An isoleucine on a loop lies at the middle of this binding site, with a helix to one side and a set of strands to the other. The target is a plasmid stabilization system protein from Pasteurellaceae, and the binder is a helical minibinder of 91 residues. Nothing here has been measured at the bench: the structures and all effects on binding are a model's predictions.

The target sequence is: MANLILTTQAENDIDEIIDNVVEFTGYEQSGIKLHTDIFKKLKLLEFMPTIGITRNDGTRETFVRNYRIVYEIIEEDIFIITIIHTRRLYPRPS

The starting binder is: SNLTLEQVKDFLELMAQAVNEVIRARAELGEDSGPKEEEIVRRLTEKVRAWRKKYGLGVEAAKSAFEIFFILMGNDAEEGEEIFNRVLKRL

In silico complex, binder last:
Amino acid sequence: MANLILTTQAENDIDEIIDNVVEFTGYEQSGIKLHTDIFKKLKLLEFMPTIGITRNDGTRETFVRNYRIVYEIIEEDIFIITIIHTRRLYPRPS
Amino acid sequence: SNLTLEQVKDFLELMAQAVNEVIRARAELGEDSGPKEEEIVRRLTEKVRAWRKKYGLGVEAAKSAFEIFFILMGNDAEEGEEIFNRVLKRL
């Protein structure tokens, strides 16, 4: 069974995304729904790690709502690197 | 449905990757994504035909596999349905 590992950066990204949605909408329920949607996608990655599109740097990407989930597969483990809004550049400019 | 787990997982991967490609095209190209989306649909159609040939499956098997995709894929399901309907017209 593959292990899905949220990096510290990815955990912080999720928290920030949820906080921003709650602040924007004014409703905690919007945050709960988005959290659910994100974790449903992560569960799907655990089941089917190869659904994401590969990039030249060996990472993969998939999407939930307007967010890009960047991950990589190392020895069957899945490392979630970052979660960013699709309007942001990735890879991030130096 | 009489599909094996292997057959279903292969199909789900084809669909999920195509949906991700469409989403990326829309994010990158905005209103200009139509030609790229059409290319993605043509490639998916070829992949679904290859999938059917690999496993000796008819068009109804693809419909059954898509029903499983719809149940499992959450937020991607509606975009997947749009894309799959375009594929069905070509099968």
């Amino acid at each position: 069974m593959a292990n899905l590992i949220l990096t510290t950066q990815a955990e912080n990204d999720i928290d920030e995304i949820i906080d921003n949605v709650v602040e924007f909408t004014g409703y905690e329920q919007s945050g709960i729904k988005l959290h659910t949607d994100i974790f449903k996608k992560l569960k799907l990655l655990e089941f089917m790690p190869t659904i994401g599109i590969t990039r030249n740097d060996g990472t993969r990407e998939t999407f939930v709502r307007n967010y890009r989930i960047v991950y990589e597969i190392i020895e069957e483990d899945i490392f979630i690197i970052t979660i960013i809004h699709t309007r942001r550049l990735y890879p991030r400019p130096s | 449905s009489n599909l094996t787990l292997e057959q279903v997982k292969d199909f789900l991967e084809l669909m999920a990757q195509a949906v991700n490609e469409v989403i990326r095209a829309r994010a990158e190209l905005g209103e200009d994504s139509g030609p790229k989306e059409e290319e993605i649909v043509r490639r998916l159609t070829e992949k679904v035909r290859a999938w059917r040939k690999k496993y000796g499956l008819g068009v109804e098997a693809a419909k059954s596999a898509f029903e499983i995709f719809f149940i499992l894929m959450g937020n991607d399901a509606e975009e997947g349905e749009e894309i799959f309907n375009r594929v069905l017209k070509r099968l």

That isoleucine is the target's I51. The binder's first helix runs past it, from target F47 and M48, over T50, to the strand residues I53, E61, T62 and F63. A smaller binder patch, made of a loop and the start of the fourth helix, faces the target helix bearing D37, K41 and L44. Each mutant is built on the best design so far, called the reference, and compared with it.

The first mutant, A16S, comes out level with the starting design in the prediction. Alanine on the binder's first helix rests against target I51, and serine does the same. The added hydroxyl seems to be tolerated without contributing anything in this model, so the reference keeps alanine.

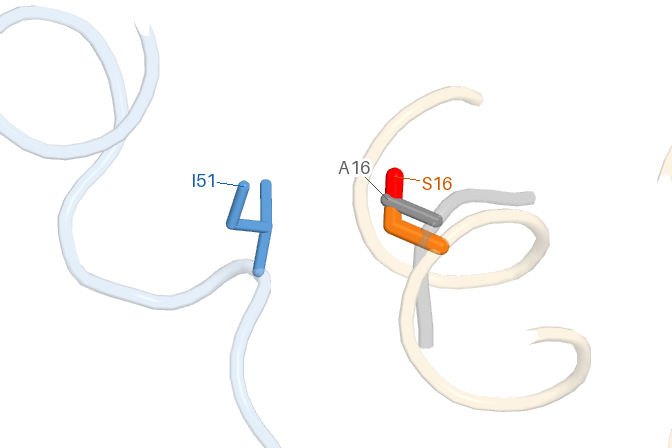
The A16S swap beside target I51, with the old side chain in gray, the new one in orange and the target in blue. Throughout, dashed lines are the polar contacts of just the one model drawn; the discussion ignores those that don't recur across predictions.

With M73F, the design comes out ahead in the prediction. Methionine in the binder's loop touches target L44, while phenylalanine keeps that contact and also reaches I51. A broad, rigid ring probably fills the space between these aliphatic side chains better than a flexible chain does. This mutant becomes the reference.

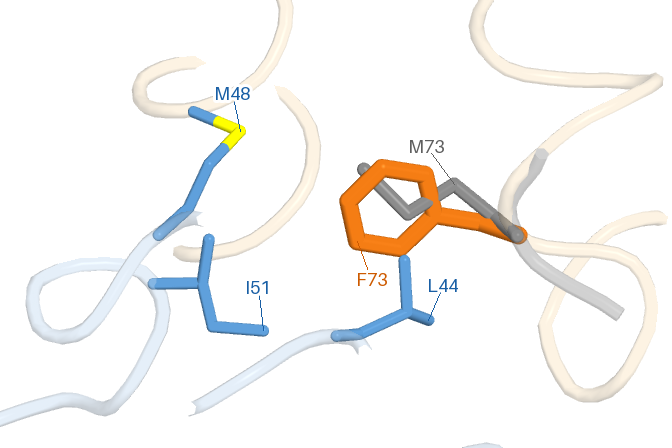
M73F shown with target L44, M48 and I51.

L12Q falls behind in the prediction and is dropped. Leucine on the first helix lies against target M48. Glutamine still touches it, and binder F73 now does too, so the likely cost is in the quality of the contact: an amide gives up favorable interactions with water and gets little back from a methionine.

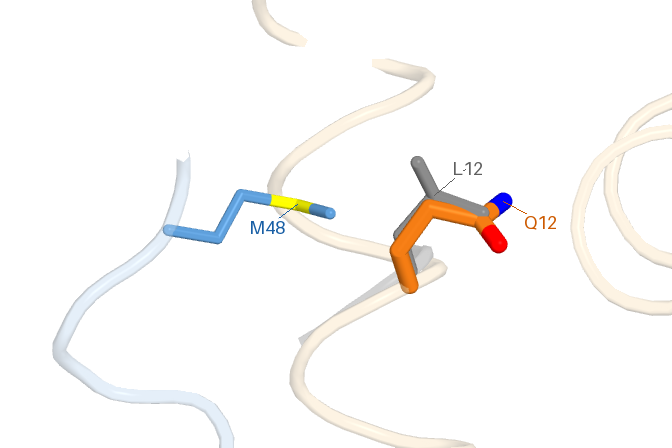
The L12Q swap next to target M48.

The prediction also puts N20H behind the reference. Binder N20 hydrogen-bonds to target T62 and the backbone of I51 while nestling among I53, T62 and F63. Histidine makes all the same contacts, so they do not explain the result. Its larger ring may simply fit this enclosed spot less comfortably, and asparagine stays.

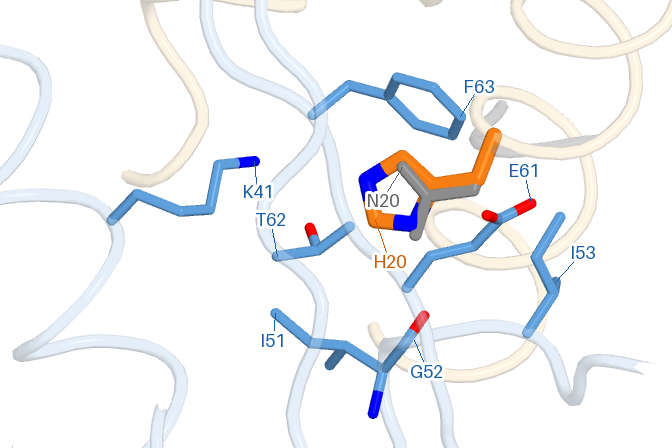
N20H among target residues including I51, I53, T62 and F63.

On the binder's fourth helix, N75Q makes no real difference to the prediction. Asparagine hydrogen-bonds to the backbone of target D37 and leans against that residue. The longer glutamine keeps the bond but gives up the packing, which suggests that the packing is worth little. The swap is not kept.

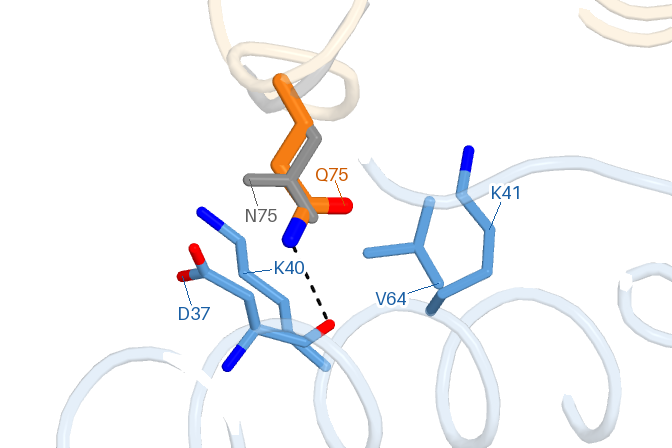
N75Q with target D37, K40, K41 and V64.

A27L moves the design ahead in the prediction. Alanine, far along the first helix, only grazes target T86. Leucine is long enough to settle against both T86 and F63, and the gain plausibly comes from covering more of that aromatic ring with a nonpolar side chain. The reference now carries L27 as well as F73.

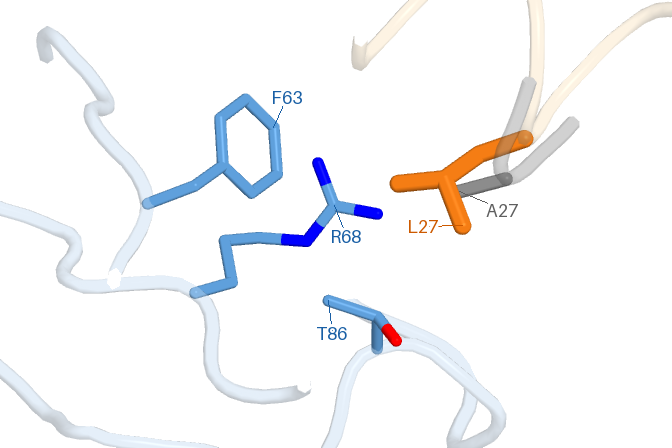
The A27L swap near target F63, R68 and T86.

The next mutant combines K9I, E13M and Q17Y on the first helix, and it comes out behind in the prediction. Binder position 9 keeps target F47 but loses M48. Methionine at 13 leaves target T50, to which glutamate hydrogen-bonds, for M48. Tyrosine at 17 lies along target I51, G52 and I53 but lacks glutamine's bond to the T50 backbone. Elsewhere, binder N20 loses target F63, and binder F73 shifts from I51 to M48. Losing the hydrogen bonds to T50 is a reasonable suspect, though the blame cannot be assigned to any one swap. None is retained.

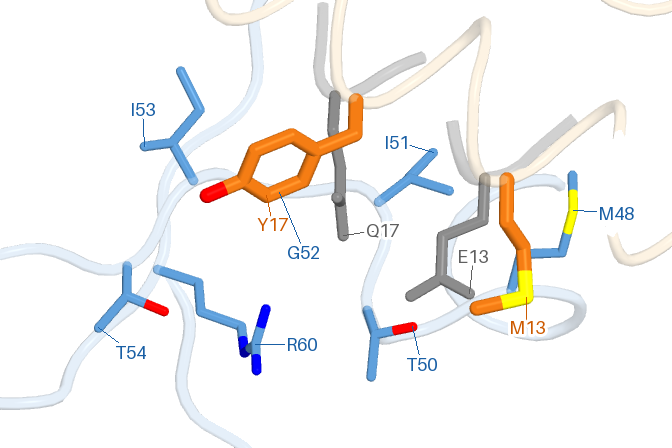
Q17Y and E13M along the target stretch that includes M48, T50, I51, G52 and I53.

N75D finishes about even with the reference in the prediction. In place of asparagine's bond to the backbone of target D37, aspartate bonds to the backbone of R65 and touches V64 and R65. It also brings a negative charge close to that of D37. The new contacts and the repulsion may roughly cancel, and N75 remains.

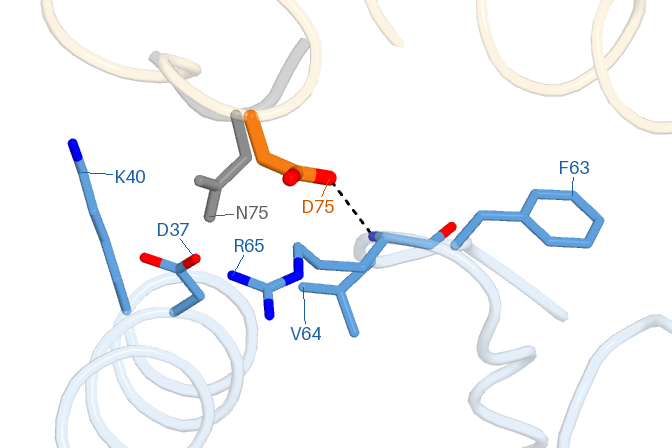
N75D shown with target residues including D37, V64 and R65.

F73M, which restores the loop's original methionine, lands far behind in the prediction. The side chain still meets target L44 but no longer reaches I51, and binder N75 loses its packing against target D37. This agrees with the earlier comparison in favoring a ring here, although the contacts do not show why the gap is wider now that L27 is present. The reference keeps F73.

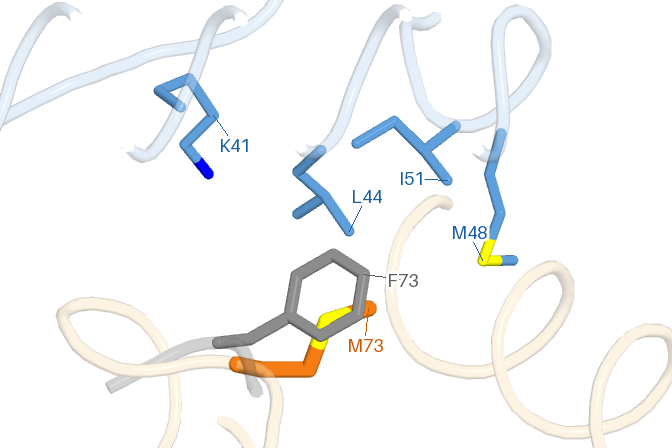
The F73M swap beside target K41, L44, M48 and I51.

For E13L, the prediction is essentially a tie. Glutamate's hydrogen bond to target T50 gives way to leucine's nonpolar contact across M48, T50 and I51, while binder N20 loses touch with target F63. Broader packing seems to make up for the missing bond, so that bond does not look essential. E13 stays in the reference.

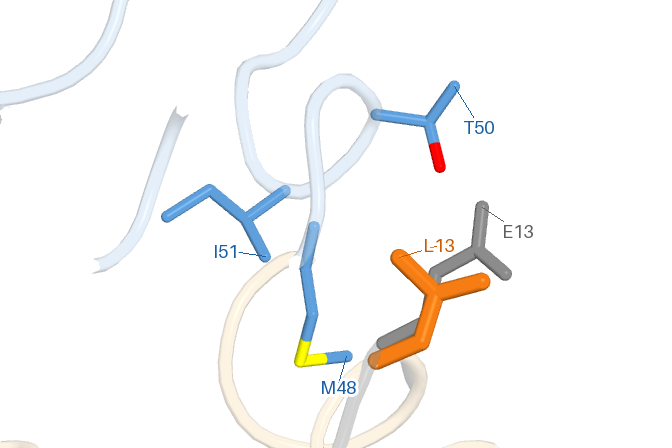
E13L with target M48, T50 and I51.

F73Y comes out neither ahead nor behind in the prediction. Tyrosine holds on to target L44 and loses I51, but gains a backbone hydrogen bond with K41, and another appears between binder I71 and target K40. Methionine also misses I51 and fares much worse, so that contact alone cannot account for this position. Either the aromatic ring itself matters most, or the new bonds compensate. Phenylalanine is retained.

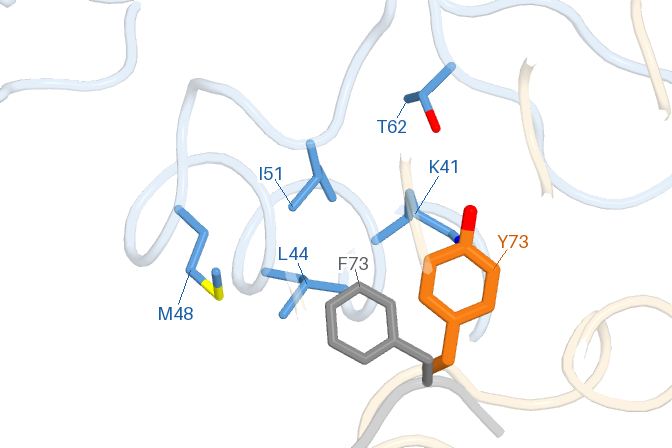
F73Y among target K41, L44, M48, I51 and T62.

The R24D mutant trails the reference by a wide margin in the prediction. Arginine on the first helix lies over target I53 and F63, hydrogen-bonds to the backbone of T54 and forms a salt bridge with E61. Aspartate still touches I53 and F63, but it loses the polar interactions and sets a negative charge beside E61. Binder F73 also slips off target I51. Turning an attraction into a repulsion is the likeliest cause, and the swap is discarded.

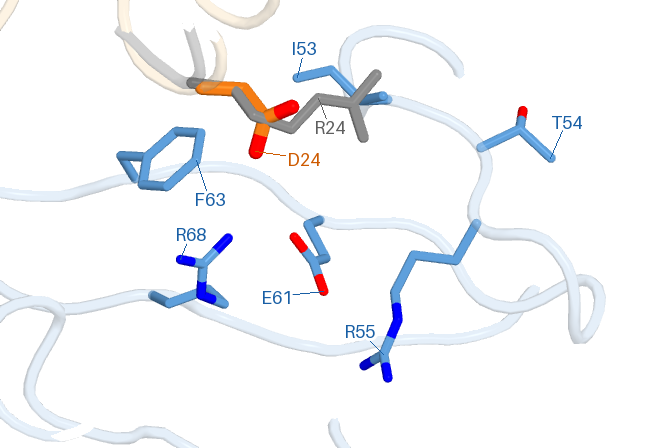
The R24D swap with target residues including I53, T54, E61 and F63.

K9L leaves the prediction about where it is. Lysine and leucine both lie against target F47 and M48 at one end of the interface. Lysine is probably serving through the hydrocarbon part of its side chain, a job that leucine can do equally well. The reference is unchanged.

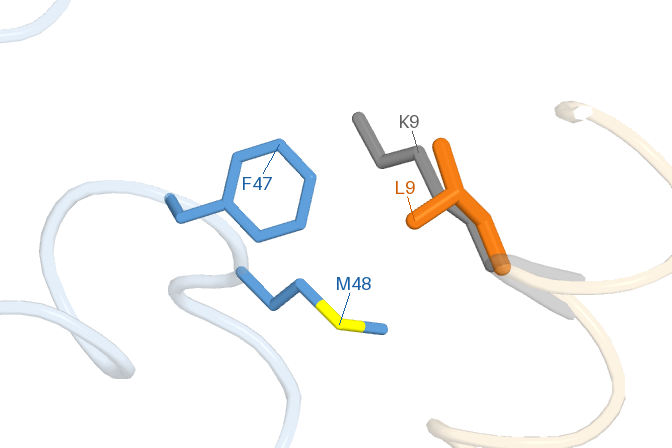
K9L next to target F47 and M48.

E21I puts the design far behind in the prediction. Glutamate and isoleucine at this first-helix position both touch target I53, and the visible losses are elsewhere: binder N20 comes away from target F63, and binder N75 stops packing against D37. Each of those losses also occurs in a mutant that comes out level, so the contacts do not explain so large a drop. Glutamate may help through its charge, or by suiting a helix better than a beta-branched residue does. It stays.

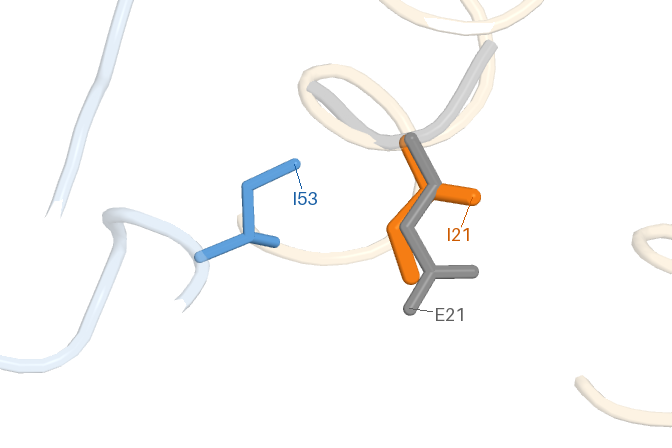
The E21I swap beside target I53.

Made together, K9E, R24E and L27R come out far behind in the prediction. In the reference, binder K9 covers target F47 and M48, R24 pairs with E61, and L27 rests on F63 and T86. The model cannot place the mutant on the target with any certainty, so there are no new contacts to interpret. The R24D result makes an acid at 24 a plausible culprit, but the separate effects are unknown. All three swaps are set aside.

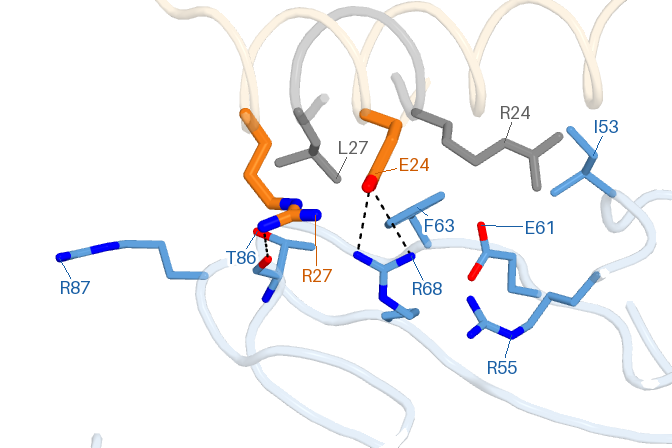
R24E and L27R with target residues including I53, E61, F63 and T86.

A mutant carrying A16S, G74E and E81Q comes out ahead in the prediction. Serine keeps alanine's contact with target I51 and here adds a hydrogen bond to its backbone. On the fourth helix, glycine 74 has no stable contact with the target, whereas glutamate forms a salt bridge with target K40. Position 81 makes no lasting contact as either residue. Since A16S alone is neutral in the starting design, the salt bridge is an attractive explanation, but serine's bond is new and no mutant tests G74E or E81Q alone. The three are carried forward as a group.

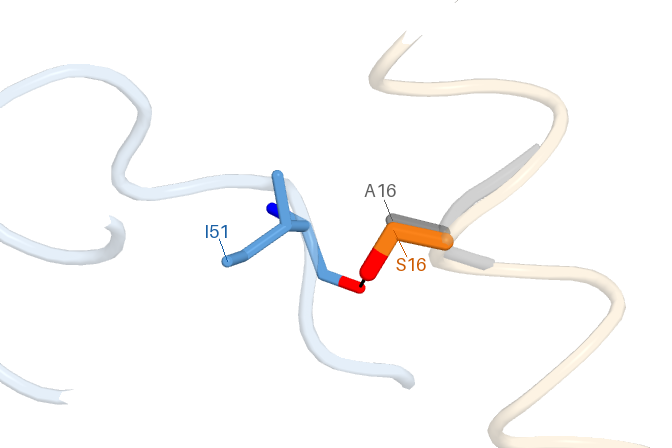
The A16S swap shown against target I51.

That mutant is the best design overall. It differs from the start by A16S, A27L, M73F, G74E and E81Q, comes out far ahead of it in the prediction, and has a confidently modelled interface.

Its sequence is: SNLTLEQVKDFLELMSQAVNEVIRARLELGEDSGPKEEEIVRRLTEKVRAWRKKYGLGVEAAKSAFEIFFILFENDAEEGQEIFNRVLKRL

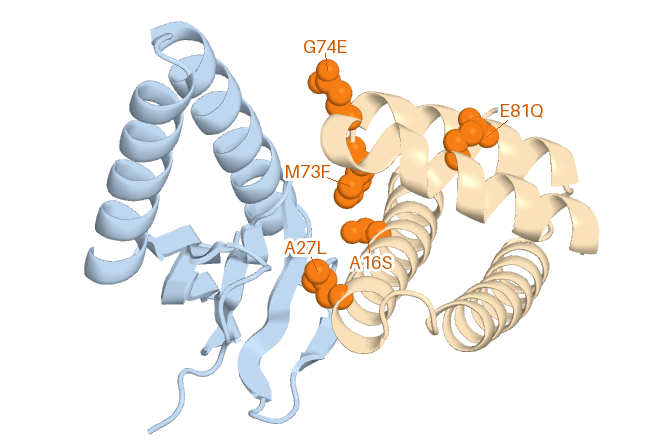
The whole final complex, with the target in pale blue, the binder in pale orange and the side chains that differ from the start as orange spheres.

For this target, the predictions favor a helix that follows the I51 loop with hydrogen-bonding side chains in the middle and nonpolar contact at either end. In the middle, the binder does well with a small residue at 16, Q17 bonded to the backbone of target T50, and N20 bonded to I51 and T62. Toward the ends, leucine at 12 suits target M48 and leucine at 27 suits F63 and T86. Arginine at 24, facing target E61, is strongly preferred to an acid, and glutamate at 21 to isoleucine. The second patch favors an aromatic ring at 73 against target L44, with acids at 74 and 76 meeting K40 and K41 in the best design. Binder positions 9, 13 and 75 tolerate the single swaps tried. The predictions argue against a polar residue at 12, histidine at 20 and making 9, 13 and 17 hydrophobic all at once, and most strongly against isoleucine at 21, a negative charge at 24 or giving up the ring at 73.